# Editing a nanobody against a PRC-barrel domain protein

The target is a PRC-barrel domain protein from Thermincola, or possibly one domain of it. The site combines largely hydrophobic strand residues with neighbouring loops, one of them charged.

Target sequence: MEKLRKGRELIGLSVVELNSGKNLGEVKDILYSPIENKVMAFLIADNGWFWGAKVLPYEEALYIGRDMVMVSDAGKIHNTKYHSDYNKMYQDRIDIRGCQLISGAGEIMGTIQDIIINPAGRITGYELSNGVIDDILKGRKVLAVPDNMVISDDVVIVTAGTNVKNSI

Starting nanobody: EVQLVESGGGLVQPGGSLRLSCAASDYTSGIAMNGWYRQAPGKGREFVAAILDNGNTYYADSVKGRFTISRDNSKNTVYLQMNSLRAEDTAVYYCAALFDRSSTPFYWGQGTQVTVSS

Structure prediction before any mutation:
């Protein structure tokens, strides 16, 4: 059984450099692809268009724990200003957190609150909310990664074959 | 509150070997990494080797192939096997531990001197 975690559990983790023991900052957000179903990078800083953003590729993390992420050295953190692939990833990022989830039949299934990831950084599902009162009374549900997903504005539409279960 | 105690340092000829040990006493939370760092006179502390909680190991380029880090979890002891020693390896060697918690300080031992000299 793989240990799963919510994307928000990675936010606020300290980034620690193995070579020196220095704190290099903290995870401000995650950059992920709902198309490729994976986490691409940790966002360490977003200093605007002039200064660029600083990202740590997910595969460069040596250890991702409860309270920290370890990297070998600060050189693994890239400024998007100077790296065209990471700049494109950052500029073209798709964020479906907060989007309304709708079935192919038009049924409202809830709002996407977060992504669920395994230790390798694969997205295995999405946490759904049906409002504060329902969440308290019934808990939140998890949508397994669907076969097809159409993303338009603030709406995500899924096709047949999707699985929804209670959040663990 | 965590104490790290190094041992095994000393004087050795070039080409010789030493094995450093680092015993941890008194720790209560999940360890993320054990490591060895060294500081030569007039230089900053530099990374030598690390072993992570999952068993993965990492080495500075200057010691790759010559040094081996290992851990005995039953004794909370970390070892650094140093082979083919060179004069450049002369330094005070510090054991380090990093815990996975919201304040992630490195804990350092007192250091053990390694001198490589003919």
């Amino acid at each position: 059984m793989e240990k799963l975690r919510k994307g928000r559990e990675l936010i606020g983790l300290s980034v620690v450099e193995l070579n020196s023991g220095k704190n290099l900052g903290e995870v401000k957000d995650i950059l992920y692809s709902p198309i490729e179903n994976k986490v691409m990078a940790f966002l360490i800083a977003d200093n605007g268009w002039f200064w660029g953003a600083k990202v740590l590729p997910y595969e460069e993390a040596l250890y991702i724990g409860r309270d920290m992420v370890m990297v070998s050295d600060a050189g693994k953190i890239h400024n998007t200003k100077y790296h065209s692939d990471y700049n494109k990833m950052y500029q073209d990022r798709i964020d479906i957190r907060g989007c309304q989830l709708i079935s192919g039949a038009g049924e409202i299934m809830g709002t996407i609150q977060d992504i669920i990831i395994n230790p390798a950084g694969r997205i295995t599902g999405y946490e759904l909310s049906n409002g504060v009162i329902d969440d308290i009374l019934k808990g939140r549900k998890v949508l397994a990664v669907p076969d097809n997903m159409v993303i338009s504005d603030d709406v995500v539409i899924v096709t047949a074959g999707t699985n929804v279960k209670n959040s663990i | 509150e965590v104490q790290l105690v190094e041992s095994g340092g000393g004087l050795v000829q070039p080409g010789g070997s030493l094995r450093l040990s680092c015993a941890a006493s008194d720790y209560t939370s999940g360890i993320a990494m054990n490591g060895w760092y060294r500081q030569a006179p007039g230089k900053g502390r530099e990374f030598v080797a690390a072993i992570l909680d999952n068993g993965n190991t990492y080495y500075a380029d200057s010691v790759k192939g010559r040094f081996t880090i290992s851990r005995d979890n039953s004794k909370n002891t970390v070892y650094l096997q140093m082979n083919s020693l060179r004069a450049e390896d002369t330094a005070v060697y510090y054991c380090a531990a990093l815990f996975d918690r919201s304040s992630t300080p490195f804990y350092w031992g007192q250091g053990t001197q390694v001198t490589v000299s003919s």

All structures and outcomes here are computed predictions, and none has been checked by experiment. Numbering runs sequentially along each chain, without an antibody scheme.

At the start, the nanobody's M33, F47, A50 and Y58 surround target L18, while its Y37 hydrogen-bonds to that residue's backbone. CDR2 covers target L62 and M70, and CDR3 lies across target M68 and the G65–D67 loop. Each step edits the parent, the best design so far.

## CDR3 and the target's charged loop

Step 1 makes the CDR3 edit S102T, and the modelled interface is essentially unchanged. A backbone hydrogen bond to target D67 gives way to packing against the same residue, apparently an even trade. The parent keeps serine.

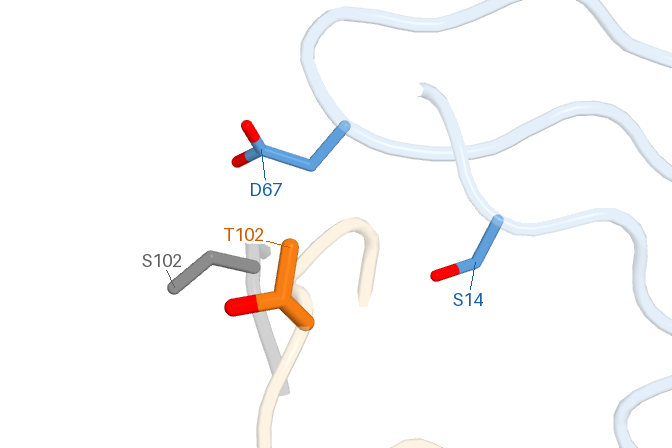
S102T beside target S14 and D67, with the old side chain gray, the new one orange and target residues blue. In every panel, a dashed line is a polar contact in that particular model; some don't hold up in repeat predictions, and the text doesn't count them.

Step 2 combines D100L, S102K and F106L in CDR3, and the modelled interface deteriorates sharply. The parent's D100 hydrogen-bonds to target Y63 and the backbone of target R66 and D67. A leucine side chain cannot make those bonds, a plausible cause, although three edits coincide and the variant cannot be placed reliably.

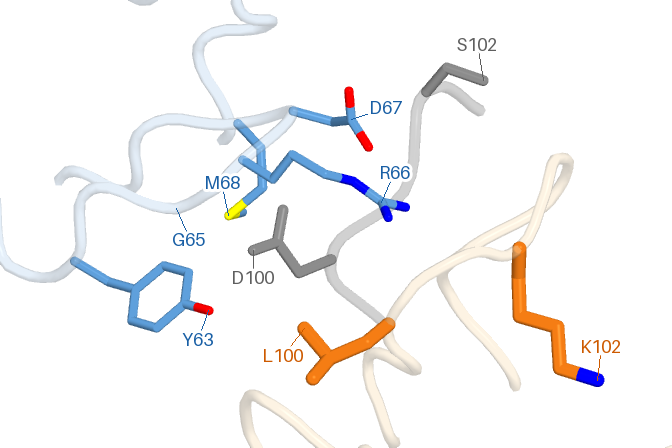
D100L and S102K laid onto the parent's pose, near target Y63, R66 and D67.

With A32G in CDR1 and S102R, step 3 sees the modelled interface deteriorate. R102 gains a salt bridge to target D67 and a hydrogen bond to the backbone of target G12. Meanwhile, binder positions 32 and 100 stop packing against target Y63, and binder D53 starts. These exchanges do not clearly explain the decline, but they show that a new salt bridge guarantees nothing.

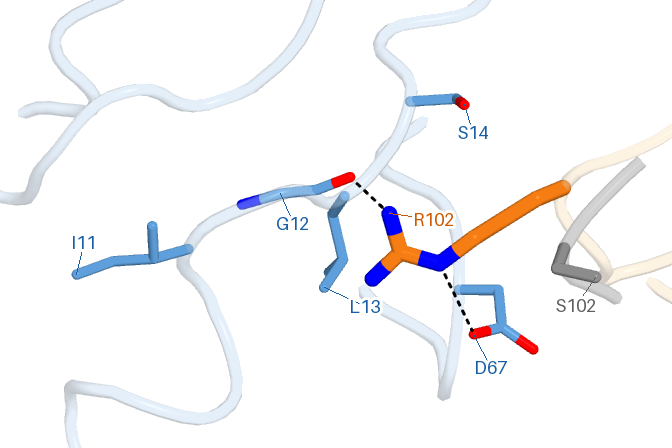
S102R near target G12, S14 and D67.

Step 4 pairs L52Q in CDR2 with D100E. The modelled interface deteriorates greatly, leaving no dependable pose. Glutamine puts a polar amide where leucine lay against target L62 and M70. Glutamate keeps the charge at position 100, but its extra carbon may misalign the hydrogen bonds. Either edit could be responsible.

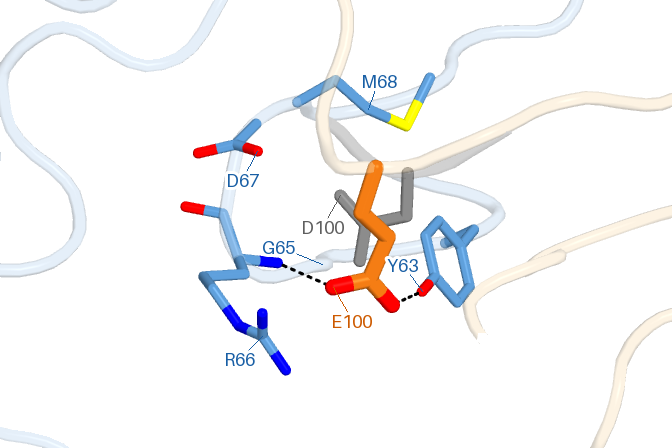
D100E beside target Y63 and the G65–M68 stretch.

Step 5 brings D100I, R101T and F106W into CDR3, and the modelled interface deteriorates severely. In the parent, R101 only grazes target D67, and F106 rests on target G21. The new contacts are uncertain, but isoleucine cannot reproduce the side-chain hydrogen bonds of D100, making that edit a reasonable suspect.

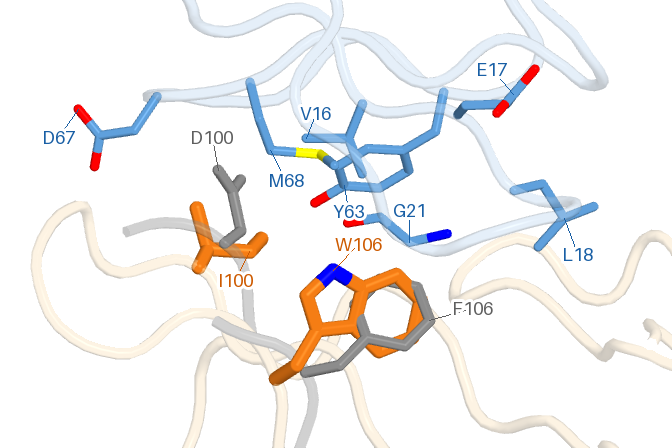
D100I and F106W overlaid on the parent's pose, with target G21, Y63, D67 and M68.

## The hydrophobic strands and their rim

In step 6, L52Q and Y58F both alter CDR2, and the modelled interface deteriorates. Both original side chains contact target L62, with Y58 also meeting target L18. The variant's placement is unclear. Phenylalanine preserves the ring, so polarity at position 52 seems the likelier problem, though the lost hydroxyl may matter.

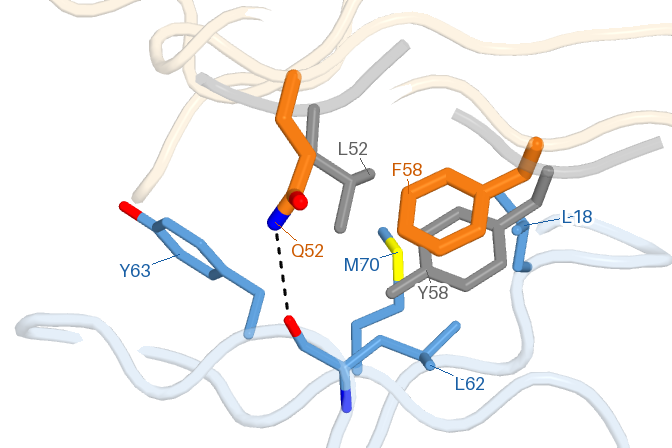
L52Q and Y58F near target L18, L62, Y63 and M70.

Step 7 spans all three CDRs with A32V, Y58S and L98Y; the modelled interface deteriorates markedly. Larger side chains replace A32, beside target Y63, and L98, beside target M68, while serine removes the ring covering target L18 and L62. Crowding and lost packing are both possible, but no trustworthy pose distinguishes them.

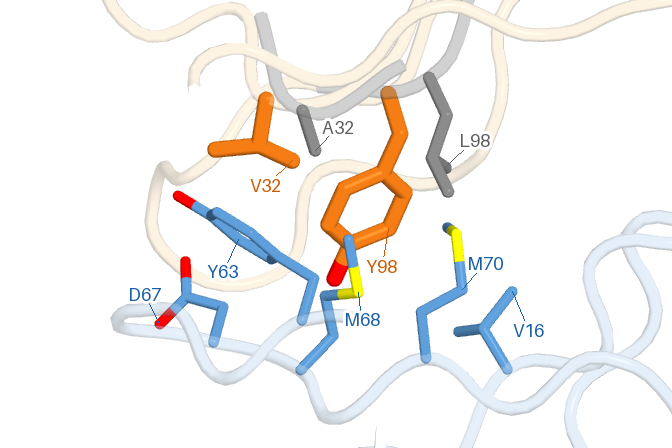
L98Y and A32V with target V16, Y63, M68 and M70.

R101Q alone, in step 8, leaves the modelled interface about level. Arginine and glutamine both merely brush target D67, so the positive charge appears to contribute little here. The edit is not kept.

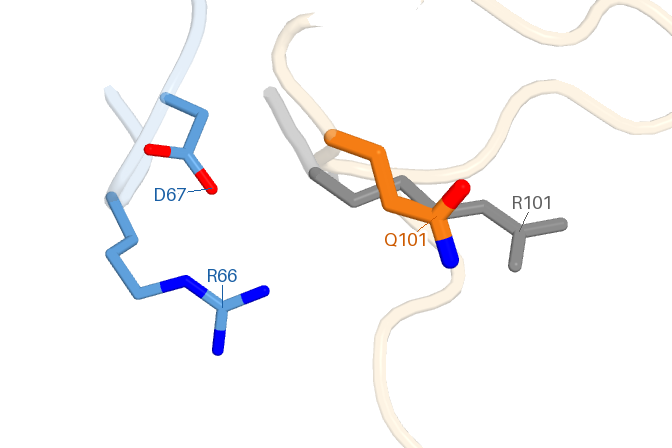
R101Q beside target R66 and D67.

Step 9 introduces M33D in CDR1 and L52R, and the modelled interface deteriorates steeply. The parent's M33 lies against target L18 and M70, and its L52 against target L62 and M70. Burying charges on this oily surface would cost them their contact with water, which may be why no convincing pose emerges.

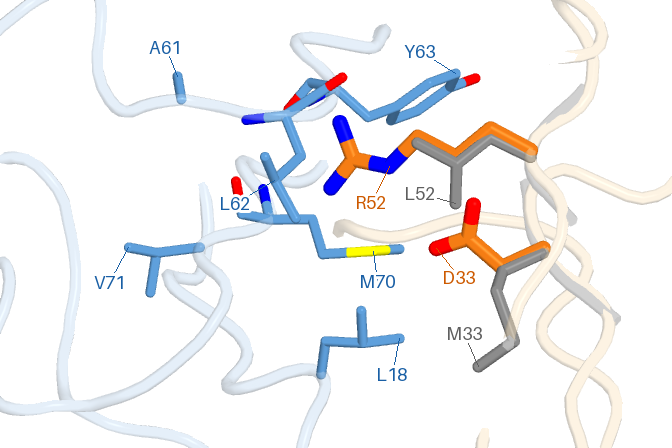
L52R and M33D laid onto the parent's pose, near target L18, L62 and M70.

Under D53F, S102F and F106T in step 10, the modelled interface deteriorates heavily. Bulky rings replace small polar residues near target Y63 and D67, while the ring resting on target G21 disappears. With the variant's position unresolved, the blame cannot be divided.

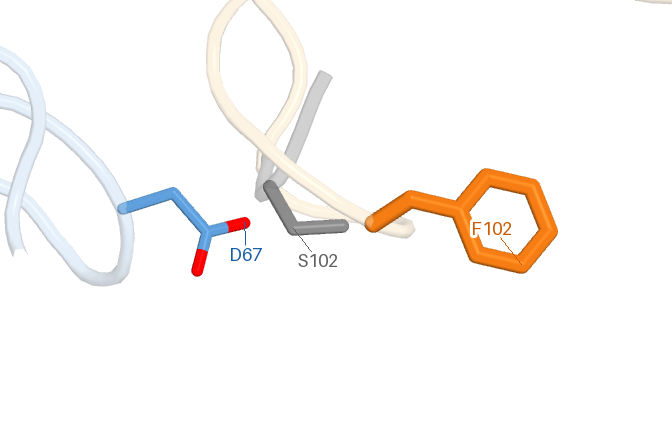
S102F beside target D67.

Step 11 joins A32V with Y58D, and the modelled interface deteriorates. Valine adds bulk beside target Y63, and aspartate replaces an aromatic contact to target L18 and L62 with a charge. Either could disturb packing, though the new arrangement is uncertain. The starting design is still the parent.

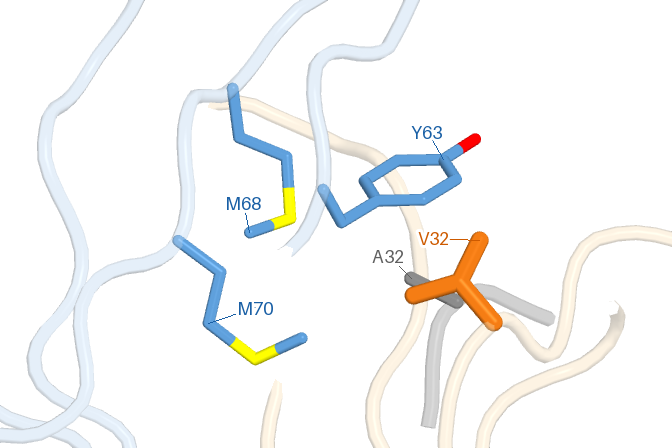
A32V near target Y63, M68 and M70.

## From target Y63 to M70

Step 12 makes R101T alone, and the modelled interface improves. Threonine only skims target R66 and D67, so direct contacts do not explain the gain. Glutamine also removed the charge, without benefit; perhaps the short, branched threonine instead favors a useful CDR3 shape. This edit, also present in step 5, is carried forward.

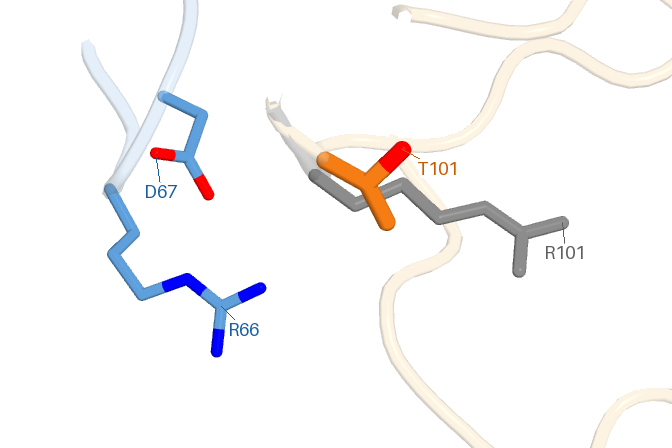
R101T beside target R66 and D67.

Step 13 adds A32G and L52F, and the modelled interface improves. F52 retains leucine's contacts with target L62 and M70 and extends to target Y63, which G32 now hardly reaches. Binder D53, Y58 and L98 also gain packing against target Y63, S72 and M70, respectively. Glycine may leave room for the larger ring, but neither edit is tested alone. Both enter the parent.

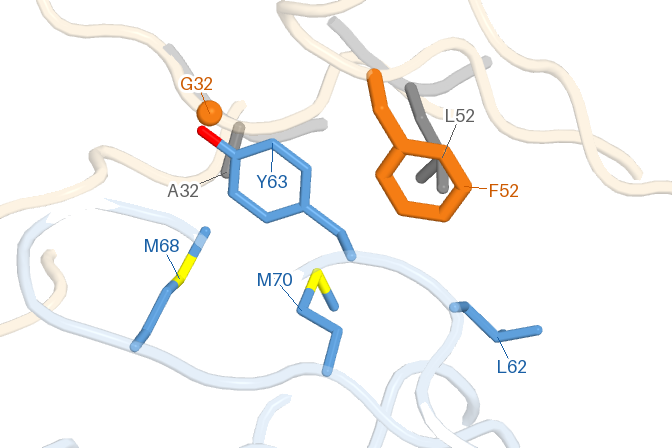
L52F and A32G with target L62, Y63, M68 and M70.

After the CDR3 edit T104L in step 14, the modelled interface holds steady. In this parent, threonine meets target V16 and M68, whereas leucine meets only the latter. Extra hydrophobic bulk seems to offer nothing here, and threonine stays.

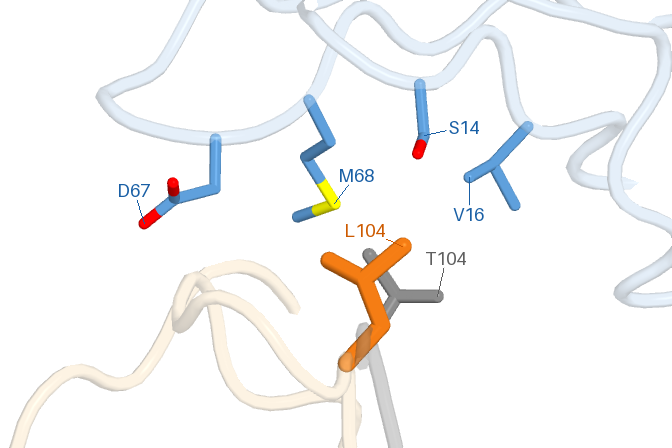
T104L near target S14, V16, D67 and M68.

## The edges of the site

Step 15 combines N54D in CDR2 with S102P and F106W, and the modelled interface improves. D54 packs against target Y63 and P102 against target D67, where the parent's residues make only glancing contact. W106 keeps the contact with target G21. Proline may stiffen CDR3, and a broad ring may suit the exposed backbone of a glycine, but the credit belongs to the set. All three edits are kept.

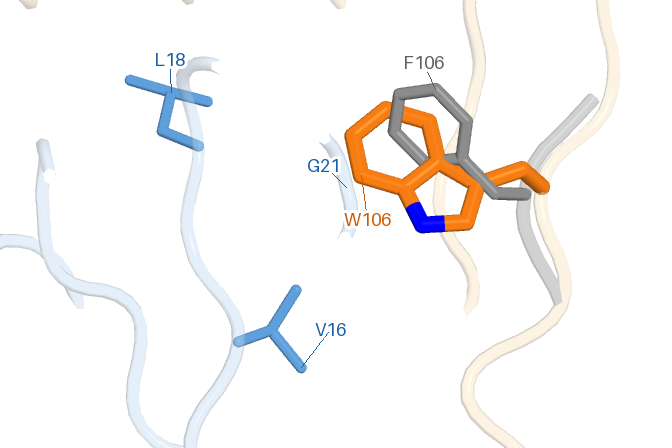
F106W near target V16, L18 and G21.

Step 16 places G30N in CDR1, with no appreciable change in the modelled interface. Glycine has no consistent target contact, and asparagine scarcely reaches target R66, suggesting a peripheral position. The parent keeps glycine.

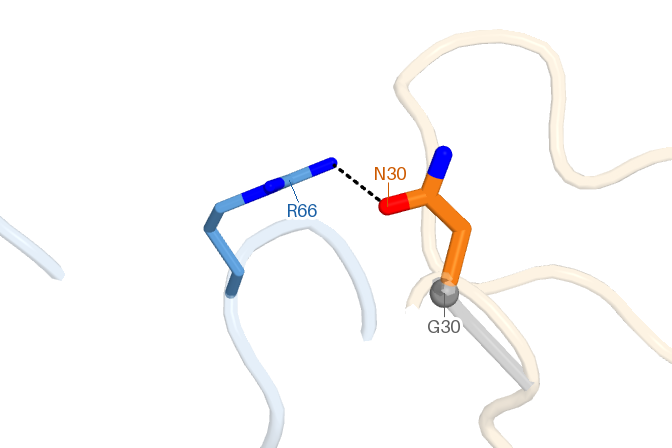
G30N beside target R66.

Step 17 reverses a CDR2 charge with D53R, and the modelled interface stays much the same. Both side chains lie against target Y63, so this contact appears indifferent to the sign of the charge. Aspartate is retained.

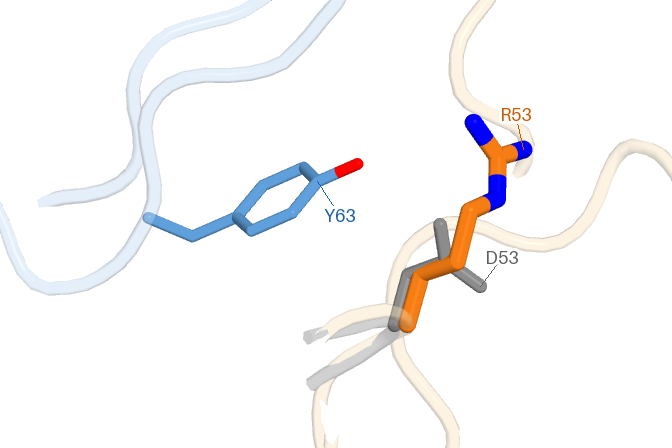
D53R beside target Y63.

## The whole interface

The best design is that of step 15, carrying A32G, L52F, N54D, R101T, S102P and F106W. Its modelled interface improves greatly on the start and is predicted with confidence.

Final sequence: EVQLVESGGGLVQPGGSLRLSCAASDYTSGIGMNGWYRQAPGKGREFVAAIFDDGNTYYADSVKGRFTISRDNSKNTVYLQMNSLRAEDTAVYYCAALFDTPSTPWYWGQGTQVTVSS

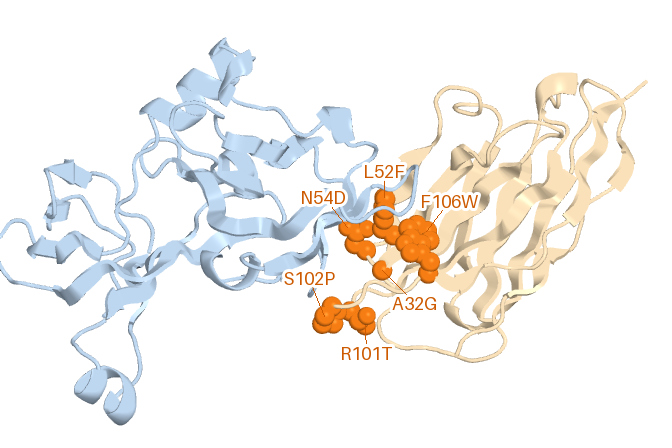
The final complex, with the target pale blue, the binder pale orange and side chains that differ from the start as orange spheres.

The predictions favor a hydrophobic center beside a polar anchor. Binder M33, F47, A50 and Y58 enclose target L18, with binder Y37 bonding to its backbone. Binder F52 and L98 cover target L62, Y63, M68 and M70, the phenylalanine being favored together with glycine at position 32. The short carboxylate of binder D100 suits hydrogen bonding to target Y63 and the R66–M68 backbone, despite the like charge of target D67 nearby.

At the binder's rim, the predictions favor T101 and the combination of D54, P102 and W106, while positions 30, 53 and 104 each tolerate an alternative. They disfavor designs that replace D100, put polar or charged side chains at 33 or 52, or remove the aromatic ring at 58 or 106, although each of these warnings rests on edits made in combination.